The target, an adenylyltransferase/cytidyltransferase family protein from Alphaproteobacteria: MERIKIASVHGRFQPFHNGHLDYVLQAFNRADFVWVGLTQIFRPVMEQENAVNRDSVSANPLSFLDRRELVDAALVAAGIDRSRFRVTPFPIELPEKLCEFIPTNCVCFTTRVTEWNDEKVKRLHNHGFPTEILDTSEVDNIRVTSGTEIRRLIRSGGQDWQKFVPQAVAKMISTRLKERFRLS

The starting design, a 66-residue minibinder: QEVELTPEQLAVVRRLVDNRGLFGSADDIEDQAAPALGLDSDDERRREQLRAAFWRAFREEVRRRQ

The two are predicted to dock like this:
């Protein structure tokens, strides 16, 4: 298997969960350095109350800074040296600006191409970023659920969500970030 | 037994299909849909039915455009 010098992964990470960590760690198995890209850099601003804007705000409780700290803590706790990664904005919606944040020879990892991500892969290719398919390992002991379910569980006030995220993430959310998930 | 999406929910599907190149994962797309489509309800069976209906409608819309 050919080793990659510089790669990227990307996601929204609201919050960074066990499935995200497994995927990102697979990138470190393939590459010397990984740009960890955060999509949807800015949260919606609630300047006018409406159902669509409120729903988008509730799906994006964590700031860029919050997400960067969570990812950084999770990767360090997983044994990844800080010299091997950097968390950066990944404005996929403005693909002509991606080169402001990652080098143009960066291999962008994506999941298997299906109906949902075919346009993303096309956008990356059209702007000169090579892509490779990277999938998660099939590991029996990884507890995974969706970001939607994790946010619902956090808001319900219990601790059941903690098993679905890396321990470092659970600790930081529990101690410093729970207020971010309040809906009003 | 099948859950049908409302016209408003189908409008959400169409918007997400339009913008599918802006997301990093299928999970991100689902997360964007969840509040508007009721995927965050307390009923686990209902959530599963709505999730399946959403992805069915999403895939149908992509295929329709091809």
């Amino acid at each position: 298997m050919e080793r990659i010098k510089i790669a990227s992964v990307h996601g929204r990470f609201q919050p960074f969960h066990n499935g995200h960590l497994d995927y990102v760690l697979q990138a470190f198995n393939r590459a010397d350095f990984v740009w960890v890209g955060l999509t949807q850099i800015f949260r919606p601003v609630m300047e006018q109350e409406n159902a669509v804007n409120r729903d988008s705000v509730s799906a994006n409780p964590l700031s860029f800074l919050d997400r960067r700290e969570l990812v950084d803590a999770a990767l360090v706790a997983a044994g990844i040296d800080r010299s091997r990664f950097r968390v950066t904005p990944f404005p996929i919606e403005l693909p002509e600006k991606l080169c402001e944040f990652i080098p143009t020879n960066c291999v962008c990892f994506t999941t298997r191409v299906t109906e949902w991500n075919d346009e993303k892969v096309k956008r990356l290719h059209n702007h000169g970023f090579p892509t490779e398919i990277l999938d998660t390992s099939e590991v029996d002991n990884i507890r995974v659920t969706s970001g939607t379910e994790i946010r619902r569980l956090i808001r319900s006030g219990g601790q059941d969500w903690q098993k679905f995220v890396p321990q470092a993430v659970a600790k930081m959310i529990s101690t410093r970030l729970k207020e971010r998930f309040r809906l009003s | 037994q099948e859950v049908e999406l409302t016209p408003e929910q189908l409008a959400v599907v169409r918007r997400l299909v339009d913008n599918r190149g802006l997301f990093g994962s299928a999970d991100d797309i689902e997360d964007q849909a969840a509040p508007a489509l009721g995927l965050d309800s307390d009923d686990e069976r209902r959530r599963e039915q709505l999730r399946a209906a959403f992805w069915r409608a999403f895939r149908e819309e992509v295929r329709r455009r091809q």

The site mixes charged and aromatic surfaces. The target's Arg12 and Arg151 meet acidic residues on the binder's second helix, its Glu115, Asp118 and Glu119 meet binder arginines, and its Trp116 touches all three binder helices. Every structure and outcome here is computed, with no measurement behind it. Each candidate modifies the working design, the best one so far.

Problem: Asp31, in helix 2, forms salt bridges with target Arg12 and Arg151 and hydrogen-bonds to Thr148. Loop residue Ser41 grazes target Arg152. What does Asp31Gln/Ser41Tyr do?

Solution: The modelled interaction gets weaker, and no reliable pose emerges. Neutral glutamine cannot keep the salt bridges, which may contribute.

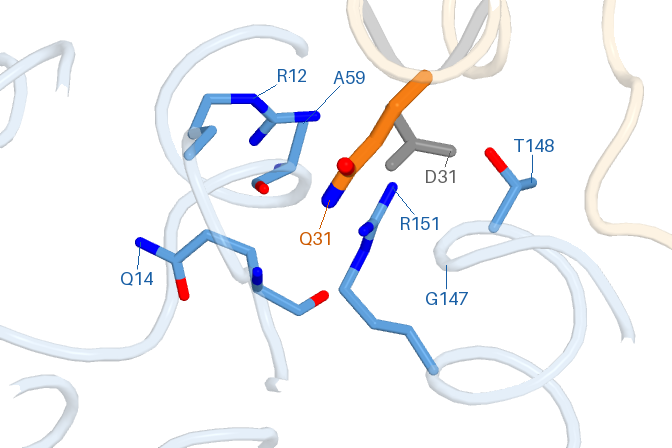
Asp31Gln overlaid on the earlier pose near target Arg12 and Arg151, with the old side chain gray, the new one orange and target residues blue. In every panel, a dashed line is a polar contact in that particular model; only those that persist from model to model count as bonds in the text.

Problem: The binder's loop residues Asp40 and Gln66 only brush target Arg152 and Asp118, respectively. How does Asp40Tyr/Gln66Phe fare?

Solution: This candidate is less likely to bind, by the model. Its placement is uncertain, and those faint contacts don't explain why.

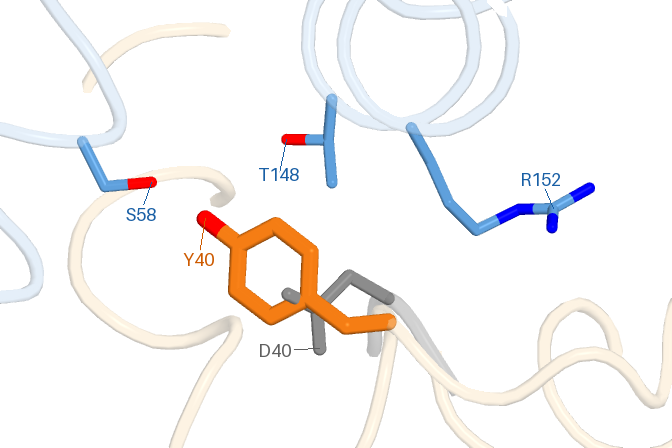
Asp40Tyr near target Ser58, Thr148 and Arg152.

Problem: Binder Ala26 rests on target Trp116, which Phe23 skims, while Glu30 grazes target Ser146 and Thr148. What about Phe23Tyr/Ala26Trp/Glu30Asn?

Solution: The predicted interaction weakens, without a dependable pose. Tryptophan might crowd the interface, but no single substitution can be blamed.

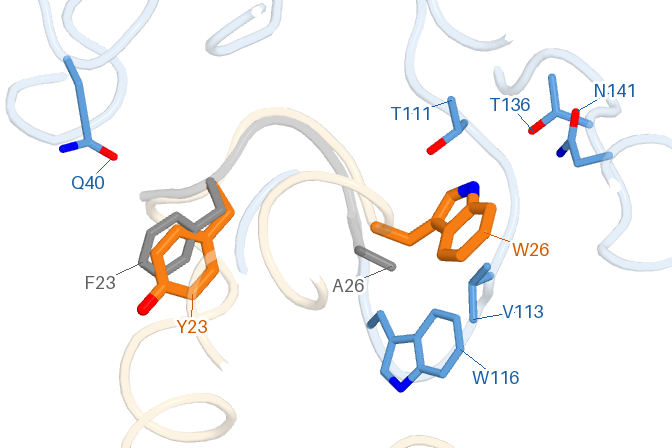
Ala26Trp and Phe23Tyr with target Gln40, Thr111 and Trp116.

Problem: Pro35 in helix 2 lies against target Asp55, and Arg59 in helix 3 against target Glu115. What follows from Pro35Tyr/Arg59Thr?

Solution: Predicted binding is about unchanged, so the starting design stays. Neither old side chain seems essential, though the new contacts are uncertain.

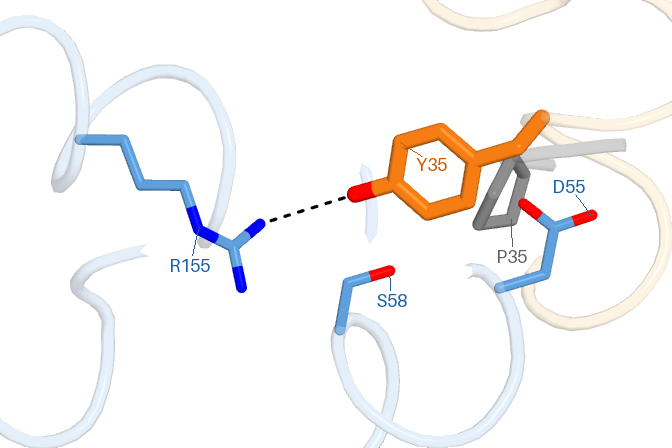
Pro35Tyr beside target Asp55, Ser58 and Arg155.

Problem: Gly21 in helix 1 and Phe23 in the following loop lightly touch the target around Ile92 and Lys120. How does Gly21Trp/Phe23Gln compare?

Solution: Binding becomes less likely, by the model, and the binder cannot be placed reliably. Tryptophan may be too bulky for this spot.

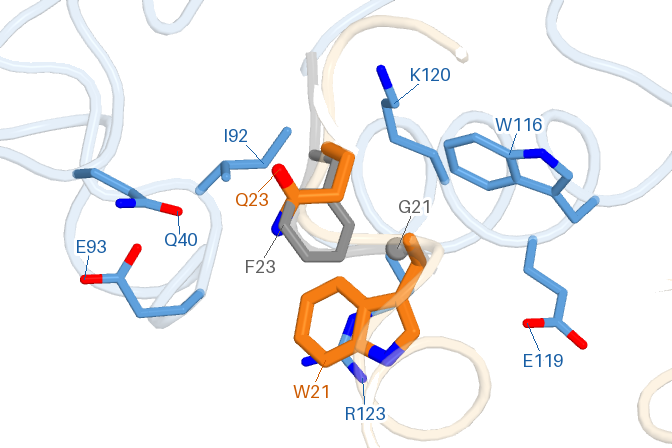
Gly21Trp and Phe23Gln near target Ile92, Glu119 and Lys120.

Problem: Leu22, ending helix 1, contacts target Glu93, and loop residue Ser25 just reaches target Trp116. What happens with Leu22Asn/Ser25Phe?

Solution: The modelled interaction gets stronger, and both substitutions enter the working design. Asn22 hydrogen-bonds to target Arg123, while Phe25 nestles among the target's Gly11, Phe13, His20, Tyr23 and Thr111. Burying a ring in this aromatic pocket plausibly helps, as may the new bond.

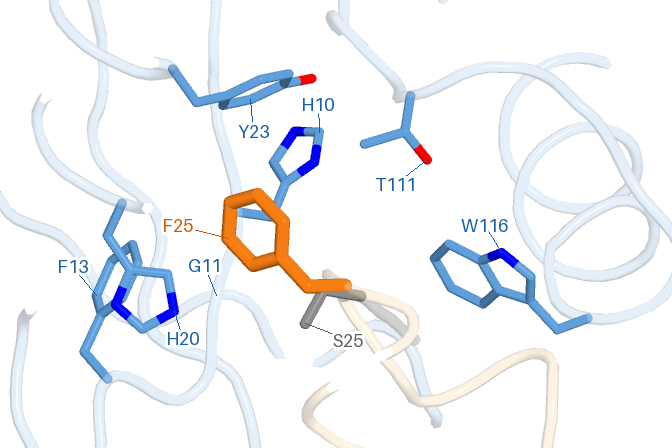
Ser25Phe with target Phe13, His20, Tyr23 and Trp116.

Problem: Binder Asp31 still bridges target Arg12 and Arg151, Ala36 brushes target Asp55, and Arg59 leans on target Glu115. What does Asp31Gln/Ala36Leu/Arg59Gln bring?

Solution: A weaker modelled interaction, with no trustworthy pose. Both candidates containing Asp31Gln have lost ground, suggesting that the charge matters, though neither isolates it.

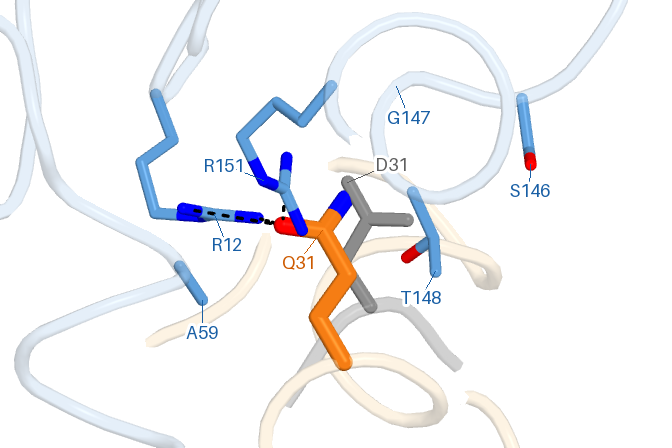
Asp31Gln beside target Arg12, Thr148 and Arg151.

Problem: In helix 2, Gln32 hydrogen-bonds to target Gln40 and Pro35 sits against target Asp55. Where does Gln32Leu/Pro35Glu lead?

Solution: The candidate is more likely to bind, by the model, and becomes the working design. Leu32 makes only glancing contacts, but Glu35 touches target Ala51 and pairs with Arg54. The backbone of binder residues 34 to 36 now hydrogen-bonds to target Asp55. Replacing proline frees a backbone NH, and these bonds may outweigh having two acids close together.

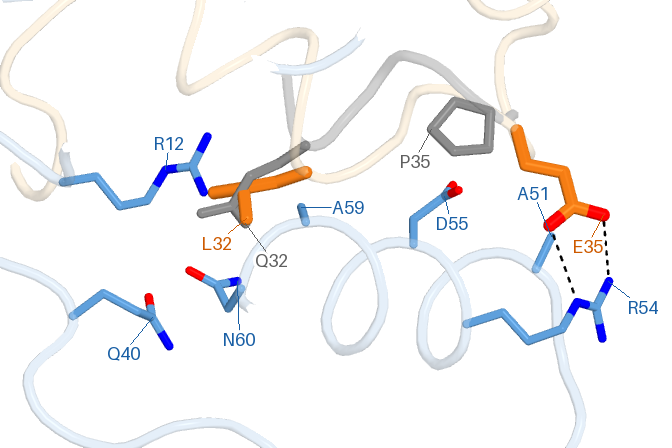
Pro35Glu and Gln32Leu near target Gln40, Arg54 and Asp55.

Problem: Loop residue Gly24 skims the target around His10 and Thr111, and binder Ala26 contacts target Trp116. What is the effect of Gly24Ser/Ala26Arg?

Solution: The modelled interaction strengthens, and both are kept. Ser24 hydrogen-bonds to the backbone of target His10, while Arg26 preserves the Trp116 contact. The small hydroxyl may help anchor the loop.

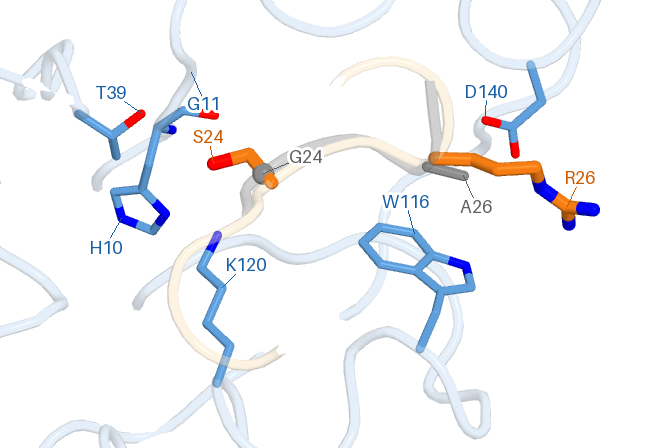
Gly24Ser and Ala26Arg with target His10, Trp116 and Asp140.

Problem: In helix 2, Asp28 forms a salt bridge with target Arg12, and Ala34's backbone bonds to target Asp55. How does Asp28Asn/Ala34Leu turn out?

Solution: It is far less likely to bind, by the model, and its pose is unresolved. Either the missing charge or the bulkier leucine could be responsible.

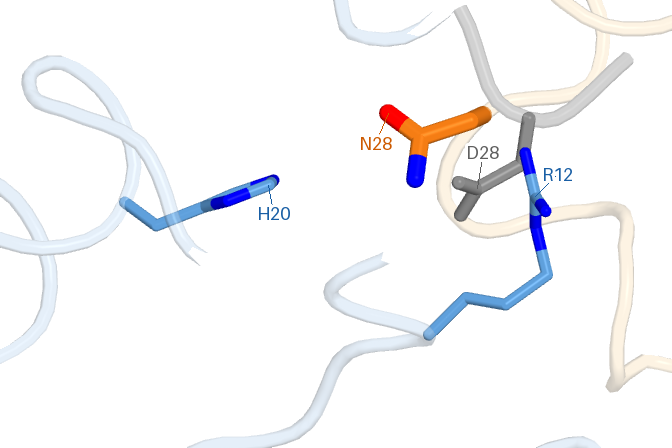
Asp28Asn near target Arg12 and His20.

Problem: Phe58 in helix 3 presses against target Trp116, while binder Asp40 grazes target Arg152. What comes of Asp40Gly/Phe58Asp?

Solution: The modelled interaction gets much weaker, leaving no reliable pose. Aspartate is probably a poor replacement for a ring lying against tryptophan, and glycine may loosen the loop.

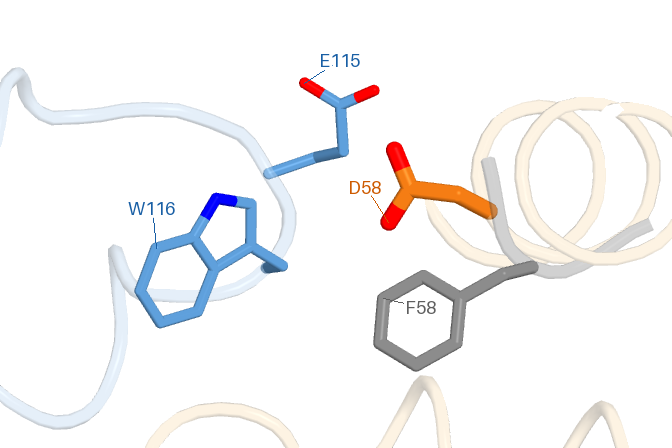
Phe58Asp overlaid on the earlier pose beside target Glu115 and Trp116.

Problem: Arg20 in helix 1 pairs with target Asp118 and Glu119 and bonds to the Glu115 backbone. Like binder Arg26, it also touches target Trp116. What about Arg20Leu/Arg26Glu?

Solution: Predicted binding drops sharply. Leu20 finds no lasting partner, and Glu26 only skims target Val113 and Thr114. The likely cost is giving up contacts with little to replace them.

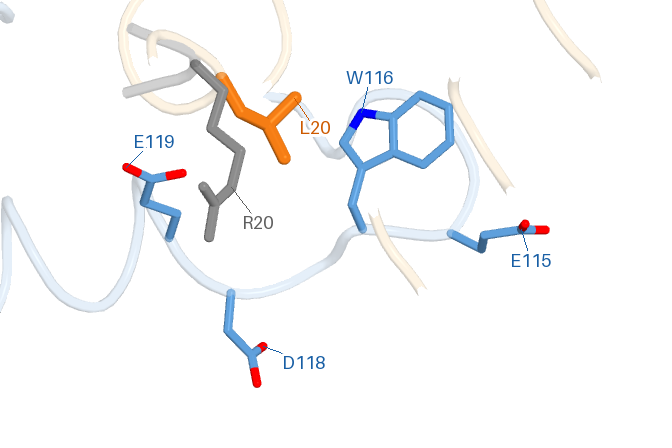
Arg20Leu with target Glu115, Trp116, Asp118 and Glu119.

Problem: Binder Asn22 touches target Glu93 and hydrogen-bonds to Arg123, while Ala34's backbone holds target Asp55. How does Asn22Phe/Ala34Arg perform?

Solution: By the model, binding is much less likely. Phe22 lies against target Ile92, Glu93 and Arg123, and Arg34 scarcely reaches target Ser146. Both hydrogen bonds vanish, along with Glu35's salt bridge to target Arg54, and the added packing apparently cannot compensate.

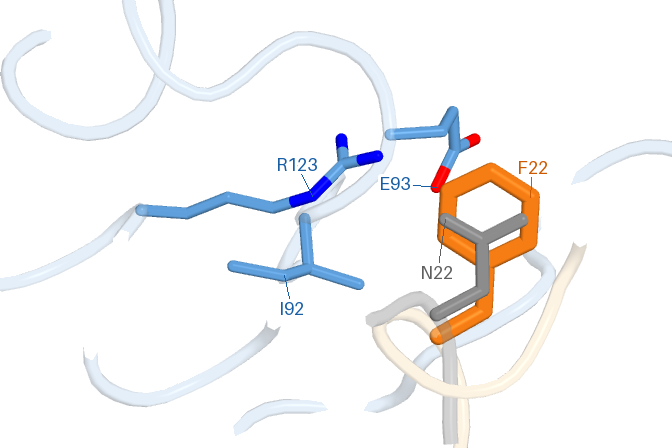
Asn22Phe beside target Ile92, Glu93 and Arg123.

Problem: Binder Phe25 occupies the aromatic pocket, and Asp28 pairs with target Arg12. What does Phe25Ser/Asp28Glu change?

Solution: The modelled interaction becomes far weaker. Ser25 merely brushes target Trp116, and Glu28 touches Arg12 without a salt bridge. Emptying the pocket probably hurts, and the longer acid may misplace its charge.

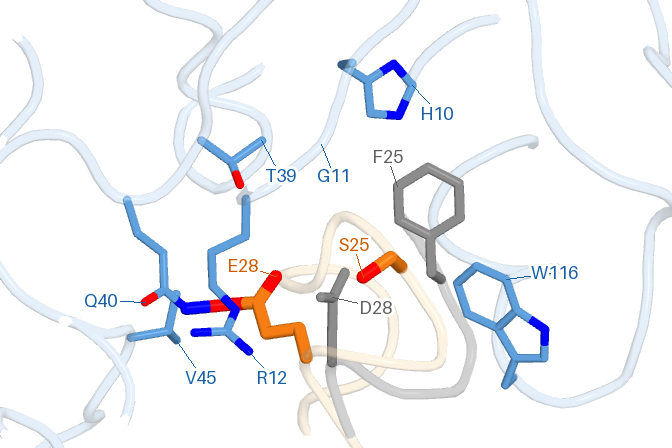
Phe25Ser and Asp28Glu near target His10, Arg12 and Trp116.

Problem: Binder Gly21 bonds through its backbone to target Arg123, Ser24 bonds to target His10, and Ala33 grazes target Asp55. What happens with Gly21Ala/Ser24His/Ala33Met?

Solution: This candidate is much less likely to bind, by the model. His24 hydrogen-bonds to target His10, Tyr23 and Lys120, Ala21 meets target Glu119 and Lys120, and Met33 has no stable contact. Binder Asn22 and Ala34 lose their hydrogen bonds, so accommodating histidine may disturb the fit elsewhere.

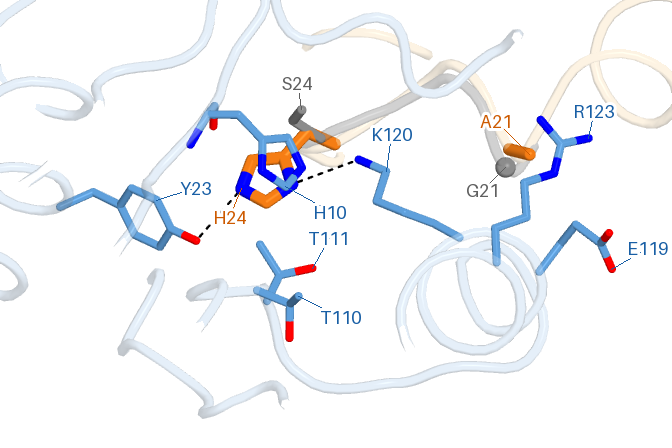
Ser24His and Gly21Ala among target His10, Tyr23, Glu119 and Lys120.

Problem: Along helix 2, Arg26 rests on target Trp116, Glu30 skims target Ile142, and Ala34 bonds to target Asp55. How does Arg26Tyr/Glu30Leu/Ala34Ile fare?

Solution: The predicted interaction weakens greatly. Tyr26 keeps the Trp116 contact, Leu30 has no steady partner, and Ile34 trades its backbone bond for contact with target Thr148. Every larger residue tried at position 34 has accompanied a steep decline, hinting at limited room, though none was tested alone.

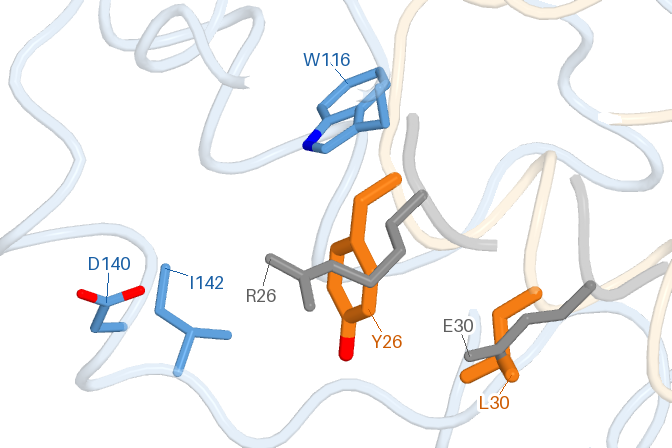
Arg26Tyr and Glu30Leu with target Trp116, Asp140 and Ile142.

Problem: Binder Arg20 bridges target Asp118 and Glu119, Gly21 bonds to target Arg123, and Phe23 brushes target Trp116 and Lys120. What does Arg20Glu/Gly21Ala/Phe23Tyr do?

Solution: The modelled interaction gets stronger, and all three are carried forward. The pose shifts, with Glu20 hydrogen-bonding to target Thr114 and Asn117, and Ala21 settling against target Glu119 and Lys120. Binder Tyr23 contacts target Arg12 and bonds through its backbone to Lys120. Unlike leucine, glutamate at 20 finds new polar partners, which may offset the lost salt bridges. The other two substitutions appeared in losing candidates, so context seems to matter.

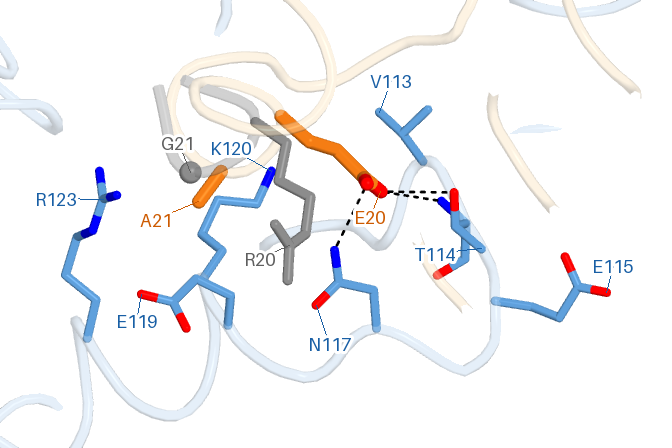
Arg20Glu and Gly21Ala near target Thr114, Asn117, Glu119 and Lys120.

Problem: Binder Ser24 now hydrogen-bonds to target His10 and Thr111, while Ala33 lightly touches target Asp55. What is the result of Ser24Ala/Ala33Val?

Solution: Binding is far less likely, by the model, and no clear pose forms. Alanine lacks the hydroxyl that reached His10's backbone, a plausible cause, although valine may also suit the helix less well.

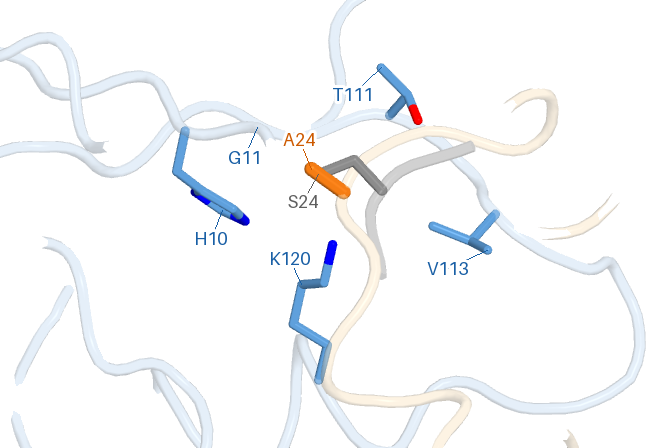
Ser24Ala beside target His10, Gly11 and Thr111.

The best design combines Leu22Asn/Ser25Phe, Gln32Leu/Pro35Glu, Gly24Ser/Ala26Arg and Arg20Glu/Gly21Ala/Phe23Tyr. Its interface is confidently predicted, and its modelled interaction is far stronger than the starting design's.

Its sequence: QEVELTPEQLAVVRRLVDNEANYSFRDDIEDLAAEALGLDSDDERRREQLRAAFWRAFREEVRRRQ

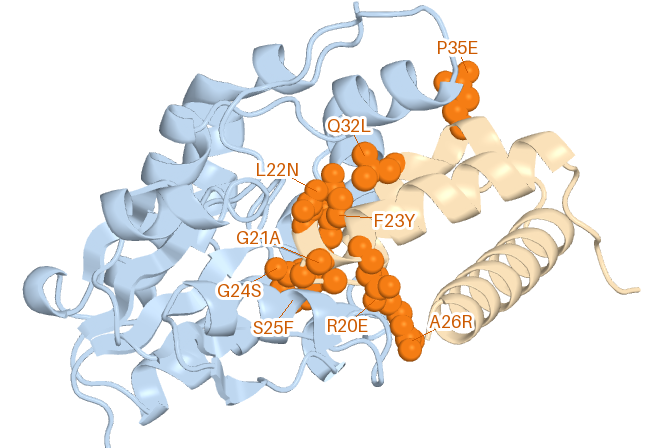
The final complex, with the target pale blue, the binder pale orange and side chains that differ from the start as orange spheres.

What does this target want? Substitutions always came in groups, so individual roles are inferred. The predictions favor an aromatic ring at binder position 25, tucked against target His20 and Tyr23, beside a small hydrogen-bonding serine at 24. They also favor polar side chains at 20 and 22 that find partners, here target Thr114, Asn117 and Arg123.

On helix 2, the predictions favor aspartates at 28 and 31 facing the target's Arg12 and Arg151 patch, a glutamate at 35 for target Arg54, and an alanine at 34 with its backbone close to target Asp55. Helix 3 covers the target's loop around Trp116. The changes to avoid, by the model, are neutralizing those aspartates, lengthening the one at 28, shrinking Phe25, putting bulk at 24 or 34, placing an acid at 58, and trading hydrogen bonds for hydrophobic contact alone.